Interviewer: A tyrosine on one of the target's helices faces several side chains of our nanobody. The target is a tail assembly chaperone from Caudoviricetes, possibly just one domain, and both chains are numbered sequentially.

Target: MLDLAKIAVDPKLSQEGVWAEFWGGRFLLARRGPAYQARLGELYLEKKDLIKSDTKEGTEALMEIYQRSFADTVLLNWEGVSDEGVEIEFSPEAAFKVLSDPRLAELTTFLEQFSLNHSNYREAAEAEVADNVKSTAVS

Starting nanobody: EVKLVESGGGLVQPGGSLRLSCAASGSTYILDLMGWYRQTPGKQRDLVADILIIGNTLYGDSVKGRFTISRDNTKNTVYLQMNSLKPEDTAVYYCYGHRGFLPGYWGQGTQVTVSS

The predicted pose of the binder on its target:
């Protein structure tokens, strides 16, 4: 029997985010949804003349609106992120730099897929994630 | 793995119409952007039209008013209605699709030829 309460996303988790772990770093991810799409639409309209051009700059602008929308609305914070041993404090600009680096495609794919998976934004899923993080730390 | 499968290309006389379709297969998610580019010999690919999941559209200047893009998000499919076709519309038409900031997907292309 389907219990709708068990499959429903939690609005608080969707908006405030859920911590995801990748290679020992932690990323606070809102659920990718209406806010992301609205911001994407705003950026698309802002860049429309450049995007419709048949130039390299137009193609790059198209990629950047996705990266910027995600940095603005989905990736809310991180902890335990460094580059060559130097810790990087979270900021929207640092987030954009990471999201736009093609060498980091495995990380950015993980972040996007996590934010689209409704099972990560259910009340039971938050409890399960917390247990998994604790188990990993105990090692 | 997402694959884009185009259909609907062919040969048509000037003033005629064609309707292109492109379905995204192998995807468990709806693409944020779908659209069409075209390429004539010796030129770069030009944007023909694209459409966001939320319905915003963009058209190339040379096709505005003659072409209409639409999408069916339940089928992850984009359509291009091409009316009042001119010889200048002759090109290989590529379906393009995008989800987030990951590299986009390209179809293999379909030939559209507008000739007497």
């Amino acid at each position: 029997m389907l219990d709708l309460a068990k499959i429903a996303v939690d609005p608080k988790l969707s908006q405030e985010g859920v911590w995801a772990e990748f290679w020992g770093g932690r990323f606070l991810l809102a659920r990718r949804g209406p806010a992301y799409q609205a911001r994407l639409g705003e950026l698309y309209l802002e860049k429309k003349d450049l995007i419709k051009s048949d130039t390299k700059e137009g193609t790059e602008a198209l990629m950047e609106i996705y990266q910027r929308s995600f940095a603005d609305t989905v990736l809310l914070n991180w902890e335990g992120v460094s580059d060559e041993g130097v810790e990087i404090e979270f900021s929207p600009e640092a987030a954009f730099k990471v999201l736009s680096d093609p060498r980091l495609a495995e990380l950015t794919t993980f972040l996007e897929q996590f934010s689209l998976n409704h099972s990560n934004y259910r009340e039971a899923a938050e409890a399960e994630v917390a247990d998994n993080v604790k188990s990993t730390a105990v090692s | 793995e997402v694959k884009l499968v185009e259909s609907g290309g062919g040969l048509v006389q000037p003033g005629g119409s064609l309707r292109l379709s492109c379905a995204a297969s192998g995807s468990t998610y709806i693409l944020d952007l779908m659209g069409w580019y075209r390429q004539t010999p010796g030129k770069q690919r030009d944007l023909v039209a694209d459409i966001l999941i939320i319905g915003n559209t963009l058209y190339g200047d040379s096709v505005k008013g003659r072409f209409t893009i639409s999408r069916d998000n339940t089928k992850n499919t984009v359509y291009l209605q091409m009316n009042s076709l001119k010889p200048e519309d002759t090109a290989v038409y590529y379906c393009y699709g995008h989800r987030g900031f990951l590299p986009g997907y390209w179809g293999q292309g379909t030939q559209v030829t507008v000739s007497s």

What does that tyrosine touch?

Designer: Target Y44 meets D50, L52, N56 and L58 of the binder's CDR2. All structures and binding changes here come from a computer model judging predicted interfaces, with nothing measured. Each variant alters the template, the best nanobody so far.

Interviewer: What does L58->N + R99->L do? L58 rests on the target's Y44, K48, I51 and K52, and R99 in CDR3 touches its L116, near its R32.

Designer: Predicted affinity rises sharply, making this the template. N58 hydrogen-bonds to the backbone of target K48, while binder L99 and now Y29 contact L116. The new bond and relief from two neighboring arginines may both help.

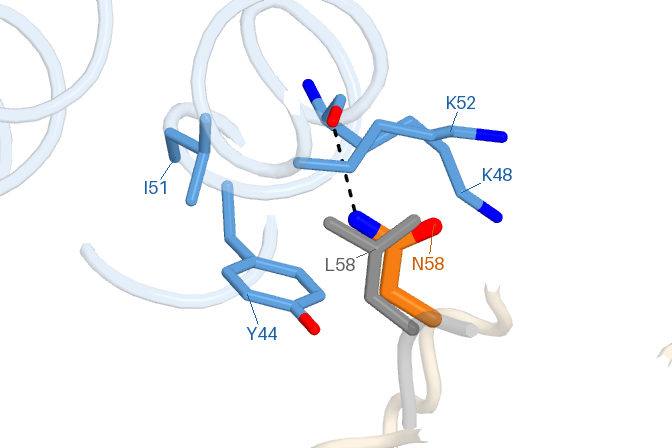
L58->N beside target Y44, K48, I51 and K52, with the old side chain gray, the new orange and the target blue. Only one of the repeated predictions is pictured each time, with dashes for its possible hydrogen bonds; the description keeps to bonds found in a majority of the models.

Interviewer: And L33->N + N58->D? L33 in CDR1 touches target L62, and N58 makes that backbone bond.

Designer: The calculation strongly disfavors it and finds no reliable binding pose. Aspartate cannot donate a hydrogen bond as asparagine does, and N33 gives up a hydrophobic contact, so either could be responsible.

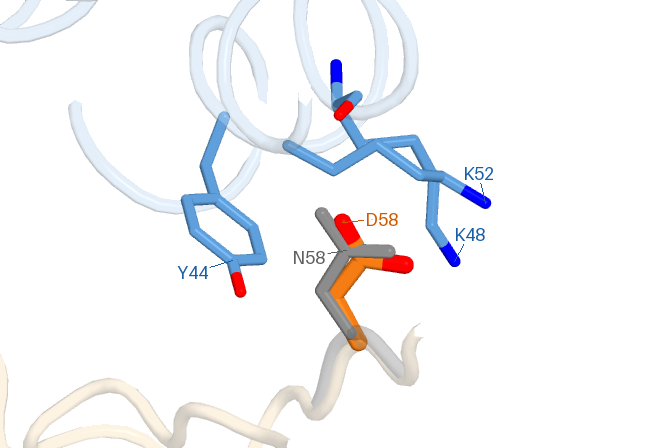
N58->D, overlaid on the template's pose, with target Y44, K48 and K52.

Interviewer: What about N56->T + H98->E? N56 grazes target G41 and Y44, and H98 lies against target Y66.

Designer: It is predicted to be neutral, so the template stays. T56 contacts Y44 and L45, and E98 touches L62 and hydrogen-bonds to Y66. Binder D32 loses its bond to target Q37, so gains and losses may cancel.

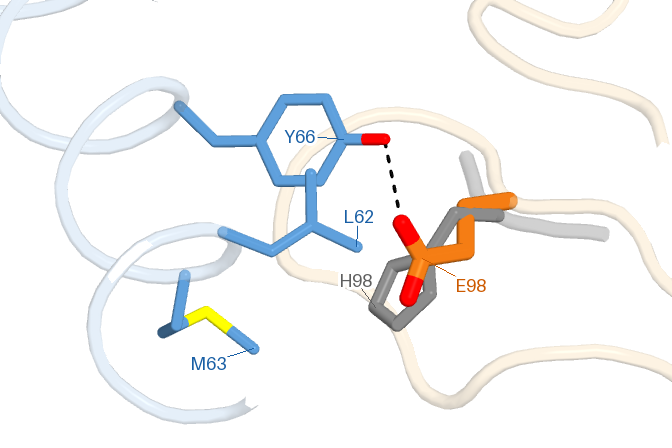
H98->E with target L62, M63 and Y66.

Interviewer: Take Y29->F + T57->I. Y29 leans on target L116, while T57 only brushes target Y44 and K48.

Designer: That underperforms in silico. F29 still meets L116, and the backbone of I57 bonds to K48. The bond from binder D32 to target Q37 disappears, but the contacts offer no clear explanation.

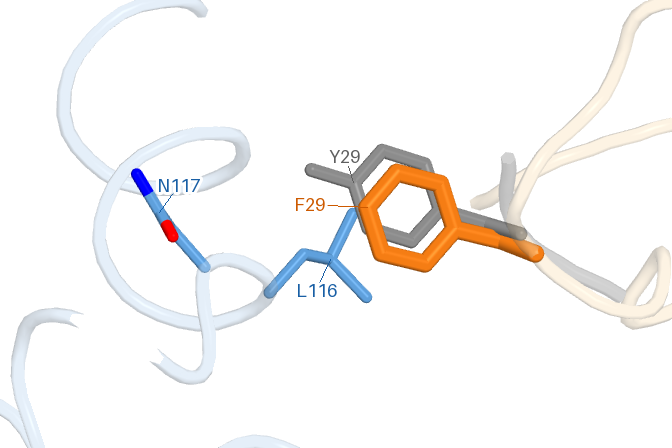
Y29->F with target L116 and N117.

Interviewer: How does D32->R + G100->T fare? Binder D32 forms a salt bridge with target R32 and bonds to Q37, near E112. G100 lightly touches target R32, Y36, Y66 and E112.

Designer: It is predicted to be very harmful, leaving no dependable pose. An arginine would face the target's arginine, and threonine may crowd the space glycine occupies.

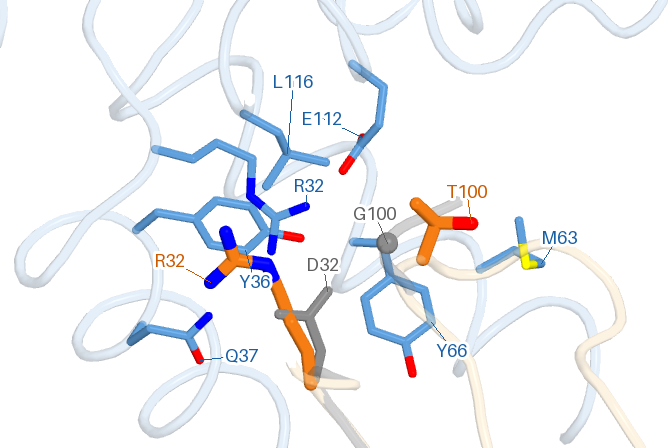
D32->R + G100->T, overlaid on the template's pose, with target residues including R32, Y36, Y66 and E112.

Interviewer: And D32->S + I53->W? D32 holds that salt bridge, and I53 sits against target Q37.

Designer: Predicted affinity falls steeply, and the model cannot place the nanobody confidently. Serine has no charge to pair with the target's R32, and tryptophan may be too bulky beside Q37.

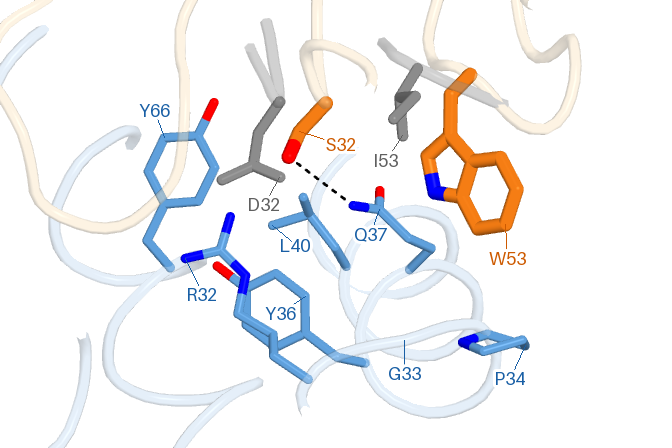
D32->S + I53->W with target residues including R32, Y36, Q37 and L40.

Interviewer: Consider L52->F + F101->L. L52 contacts target L40 and Y44, and F101 lies among the target's Y66, Q67, F70, L99, T108 and E112.

Designer: This underperforms badly in silico. F52 keeps both partners, while L101 loses target L99 and T108 but bonds through its backbone to E112. Binder N58 loses its bond to K48 and binder D61 its salt bridge with target K52, so the larger ring may displace CDR2.

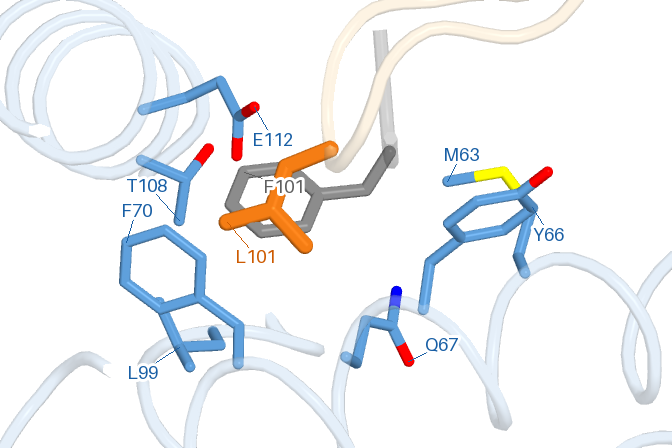
F101->L with target residues including Y66, Q67, F70 and E112.

Interviewer: What of T28->K + F101->L? T28 in CDR1 has no lasting target contact, and F101 sits in that same pocket.

Designer: The calculation favors it, and it becomes the template. K28 makes no lasting contact either. L101 touches target Y66, Q67, F70, T108 and E112, with the backbone bond to E112. Leucine seems to suit the pocket, which casts suspicion on F52 in the previous variant, though K28 might contribute through its charge.

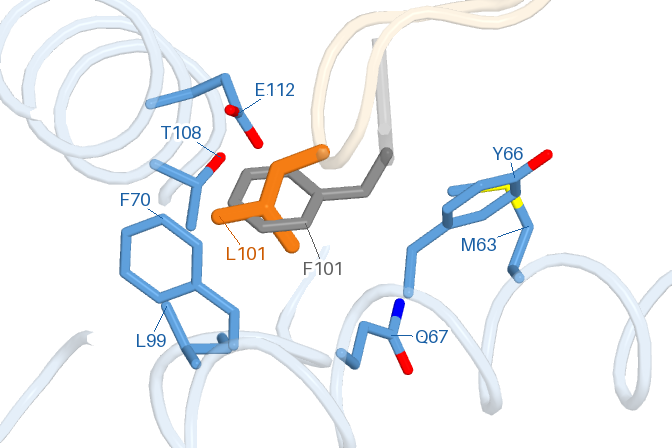
F101->L with target residues including Y66, F70, T108 and E112.

Interviewer: Then L52->P + T57->Y? L52 touches target L40 and Y44, and the T57 backbone now bonds to target K48.

Designer: The pair is predicted to be highly deleterious, with no trustworthy pose. Proline removes a backbone hydrogen-bond donor and could distort CDR2, though the added tyrosine may also interfere.

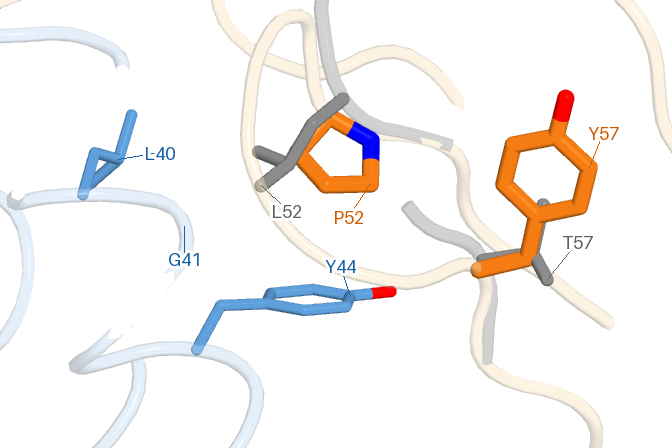
L52->P + T57->Y, overlaid on the template's pose, with target L40, G41 and Y44.

Interviewer: How about Y59->F + L99->E? Y59 skims target K52, and binder L99 rests on target L116.

Designer: Predicted affinity falls a long way. The F59 backbone bonds to K52, but E99 hardly reaches L116 and sits near target E112, while binder N56 and N58 lose interactions with Y44. With leucine in the template and both charged residues in poorer designs, position 99 probably prefers a hydrophobic side chain.

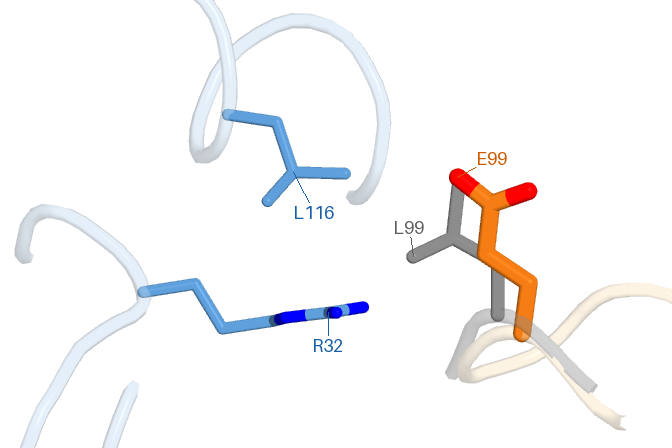
L99->E with target R32 and L116.

Interviewer: What happens with L52->I + N56->L? L52 meets target L40 and Y44, and N56 lies against Y44.

Designer: It outperforms the template in silico and replaces it. I52 keeps only Y44, but L56 spreads across G41, Y44 and L45. Covering that nonpolar helix face plausibly outweighs the losses, which include the bond from binder D32 to target Q37. Neither change is tested alone.

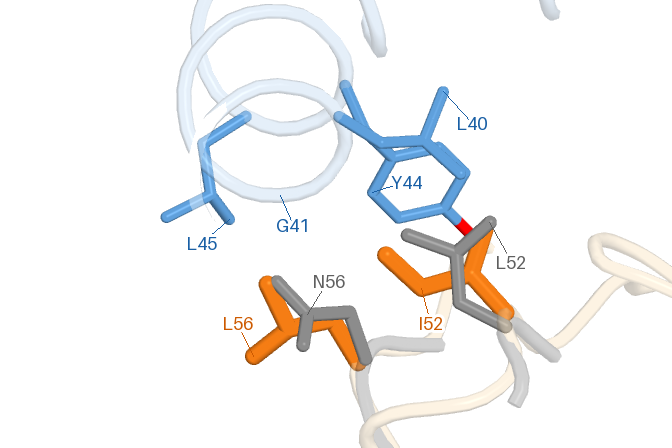
L52->I + N56->L with target L40, G41, Y44 and L45.

Interviewer: And D32->F + L101->W? Binder D32 pairs with target R32 and touches L40, while L101 contacts target Y66, Q67, F70 and E112.

Designer: It is heavily disfavored by the calculation, and no convincing pose emerges. Phenylalanine cannot keep the salt bridge, and tryptophan may overfill the pocket.

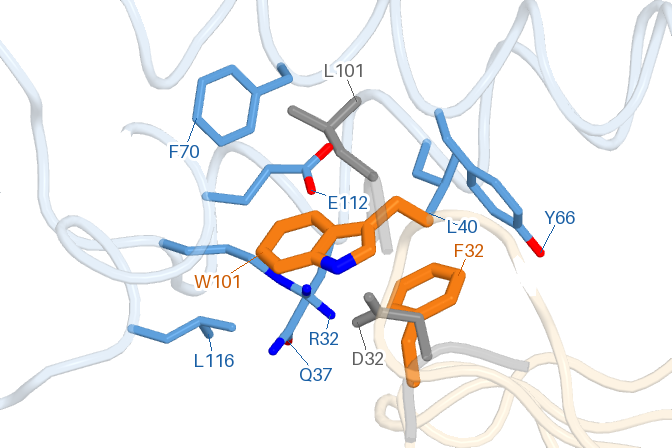
D32->F + L101->W with target residues including R32, L40, Y66 and F70.

Interviewer: What about I52->P + I54->V? I52 touches target Y44, and I54 touches target Q37.

Designer: Predicted affinity falls drastically, with the pose left uncertain. Valine only trims a methyl group, and both variants with P52 lack a reliable pose, so proline is the likelier cause.

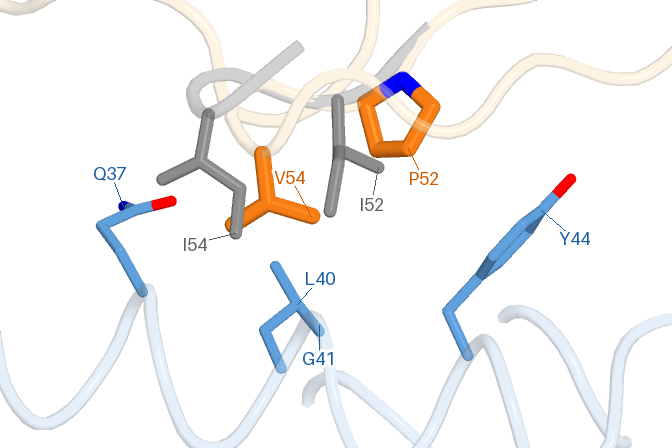
I52->P + I54->V with target Q37, L40, G41 and Y44.

Interviewer: Take L33->M + L101->E. L33 now just grazes target Y44, L62 and Y66, and L101 occupies its pocket.

Designer: That is predicted to be harmful. M33 makes fuller contact with Y44 and L62. E101 hydrogen-bonds to target Q67 but leaves Y66 and F70 and brings its charge near E112, which probably costs more than the bond returns.

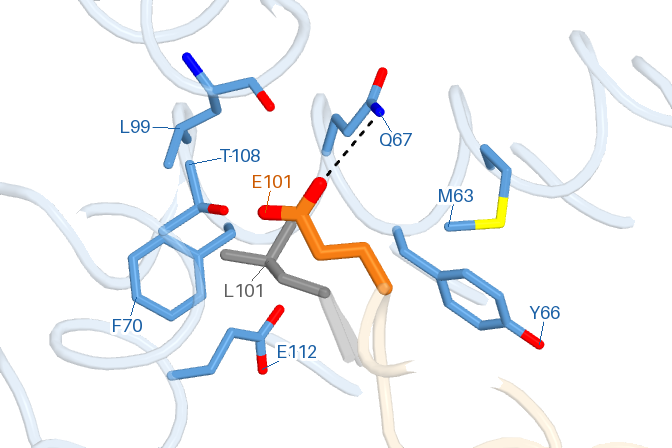
L101->E with target residues including Y66, Q67, F70 and E112.

Interviewer: And D50->A + L101->D? D50 hydrogen-bonds to target Y44 and lies against it, while L101 meets target Y66, Q67, F70 and E112.

Designer: The calculation disfavors it severely, yielding no credible pose. Alanine cannot hydrogen-bond through its side chain, and aspartate again puts an acid near target E112. Both may matter.

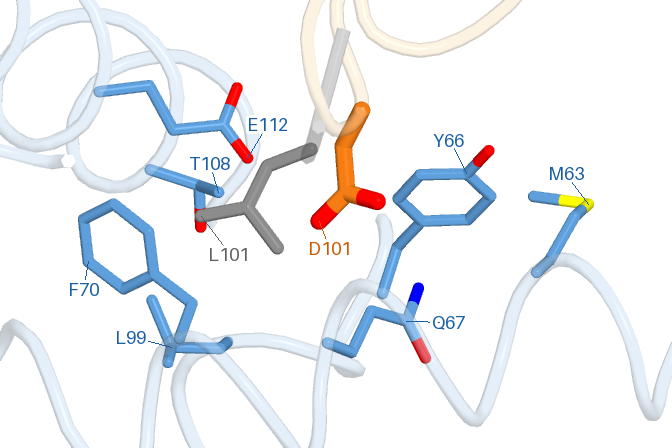
L101->D with target residues including Y66, Q67, F70 and E112.

Interviewer: How does L56->K + G100->I fare? L56 covers target G41, Y44 and L45, and G100 brushes target R32, Y36, Y66 and E112.

Designer: It is predicted to be strongly deleterious, again without a dependable pose. Lysine puts charge on a nonpolar patch. Isoleucine, like threonine earlier, may not fit at 100, although neither appears alone.

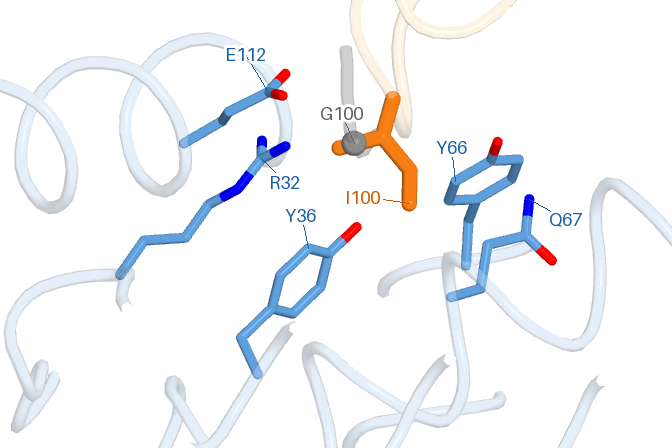
G100->I with target R32, Y36, Y66, Q67 and E112.

Interviewer: Which design comes out best overall?

Designer: The one carrying T28->K + L52->I + N56->L + L58->N + R99->L + F101->L. Its predicted affinity is far above the start's, and its interface is modelled with confidence.

Final nanobody: EVKLVESGGGLVQPGGSLRLSCAASGSKYILDLMGWYRQTPGKQRDLVADIIIIGLTNYGDSVKGRFTISRDNTKNTVYLQMNSLKPEDTAVYYCYGHLGLLPGYWGQGTQVTVSS

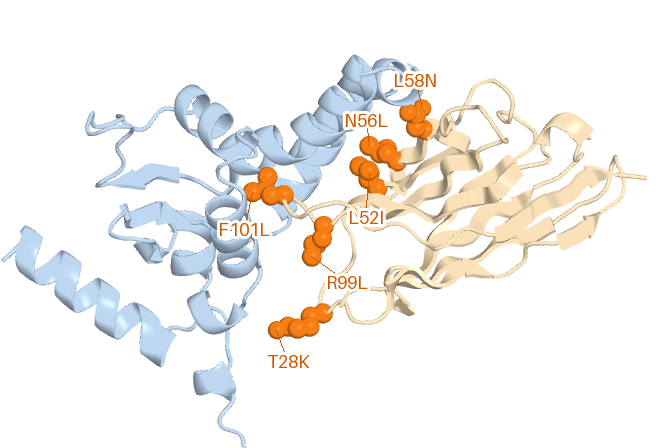
The final complex, with the target pale blue, the binder pale orange and the changed side chains as orange spheres.

Interviewer: So what does this target want from a binder?

Designer: Along the target helix bearing Y44, the predictions favor binder D50 for hydrogen bonding, isoleucine or leucine at 52, leucine at 56, and N58 bonding to the K48 backbone. They favor keeping binder D32 opposite target R32, and the final design also retains the bridge from binder D61 to target K52. In CDR3 they favor leucine at 99 against target L116, glycine at 100, and leucine at 101 beside target Y66 and F70.

They disfavor replacing D32, proline or phenylalanine at 52, charge at 99, branched side chains at 100, and acids or tryptophan at 101. Since every variant pairs two changes, each of these single-position preferences remains an inference.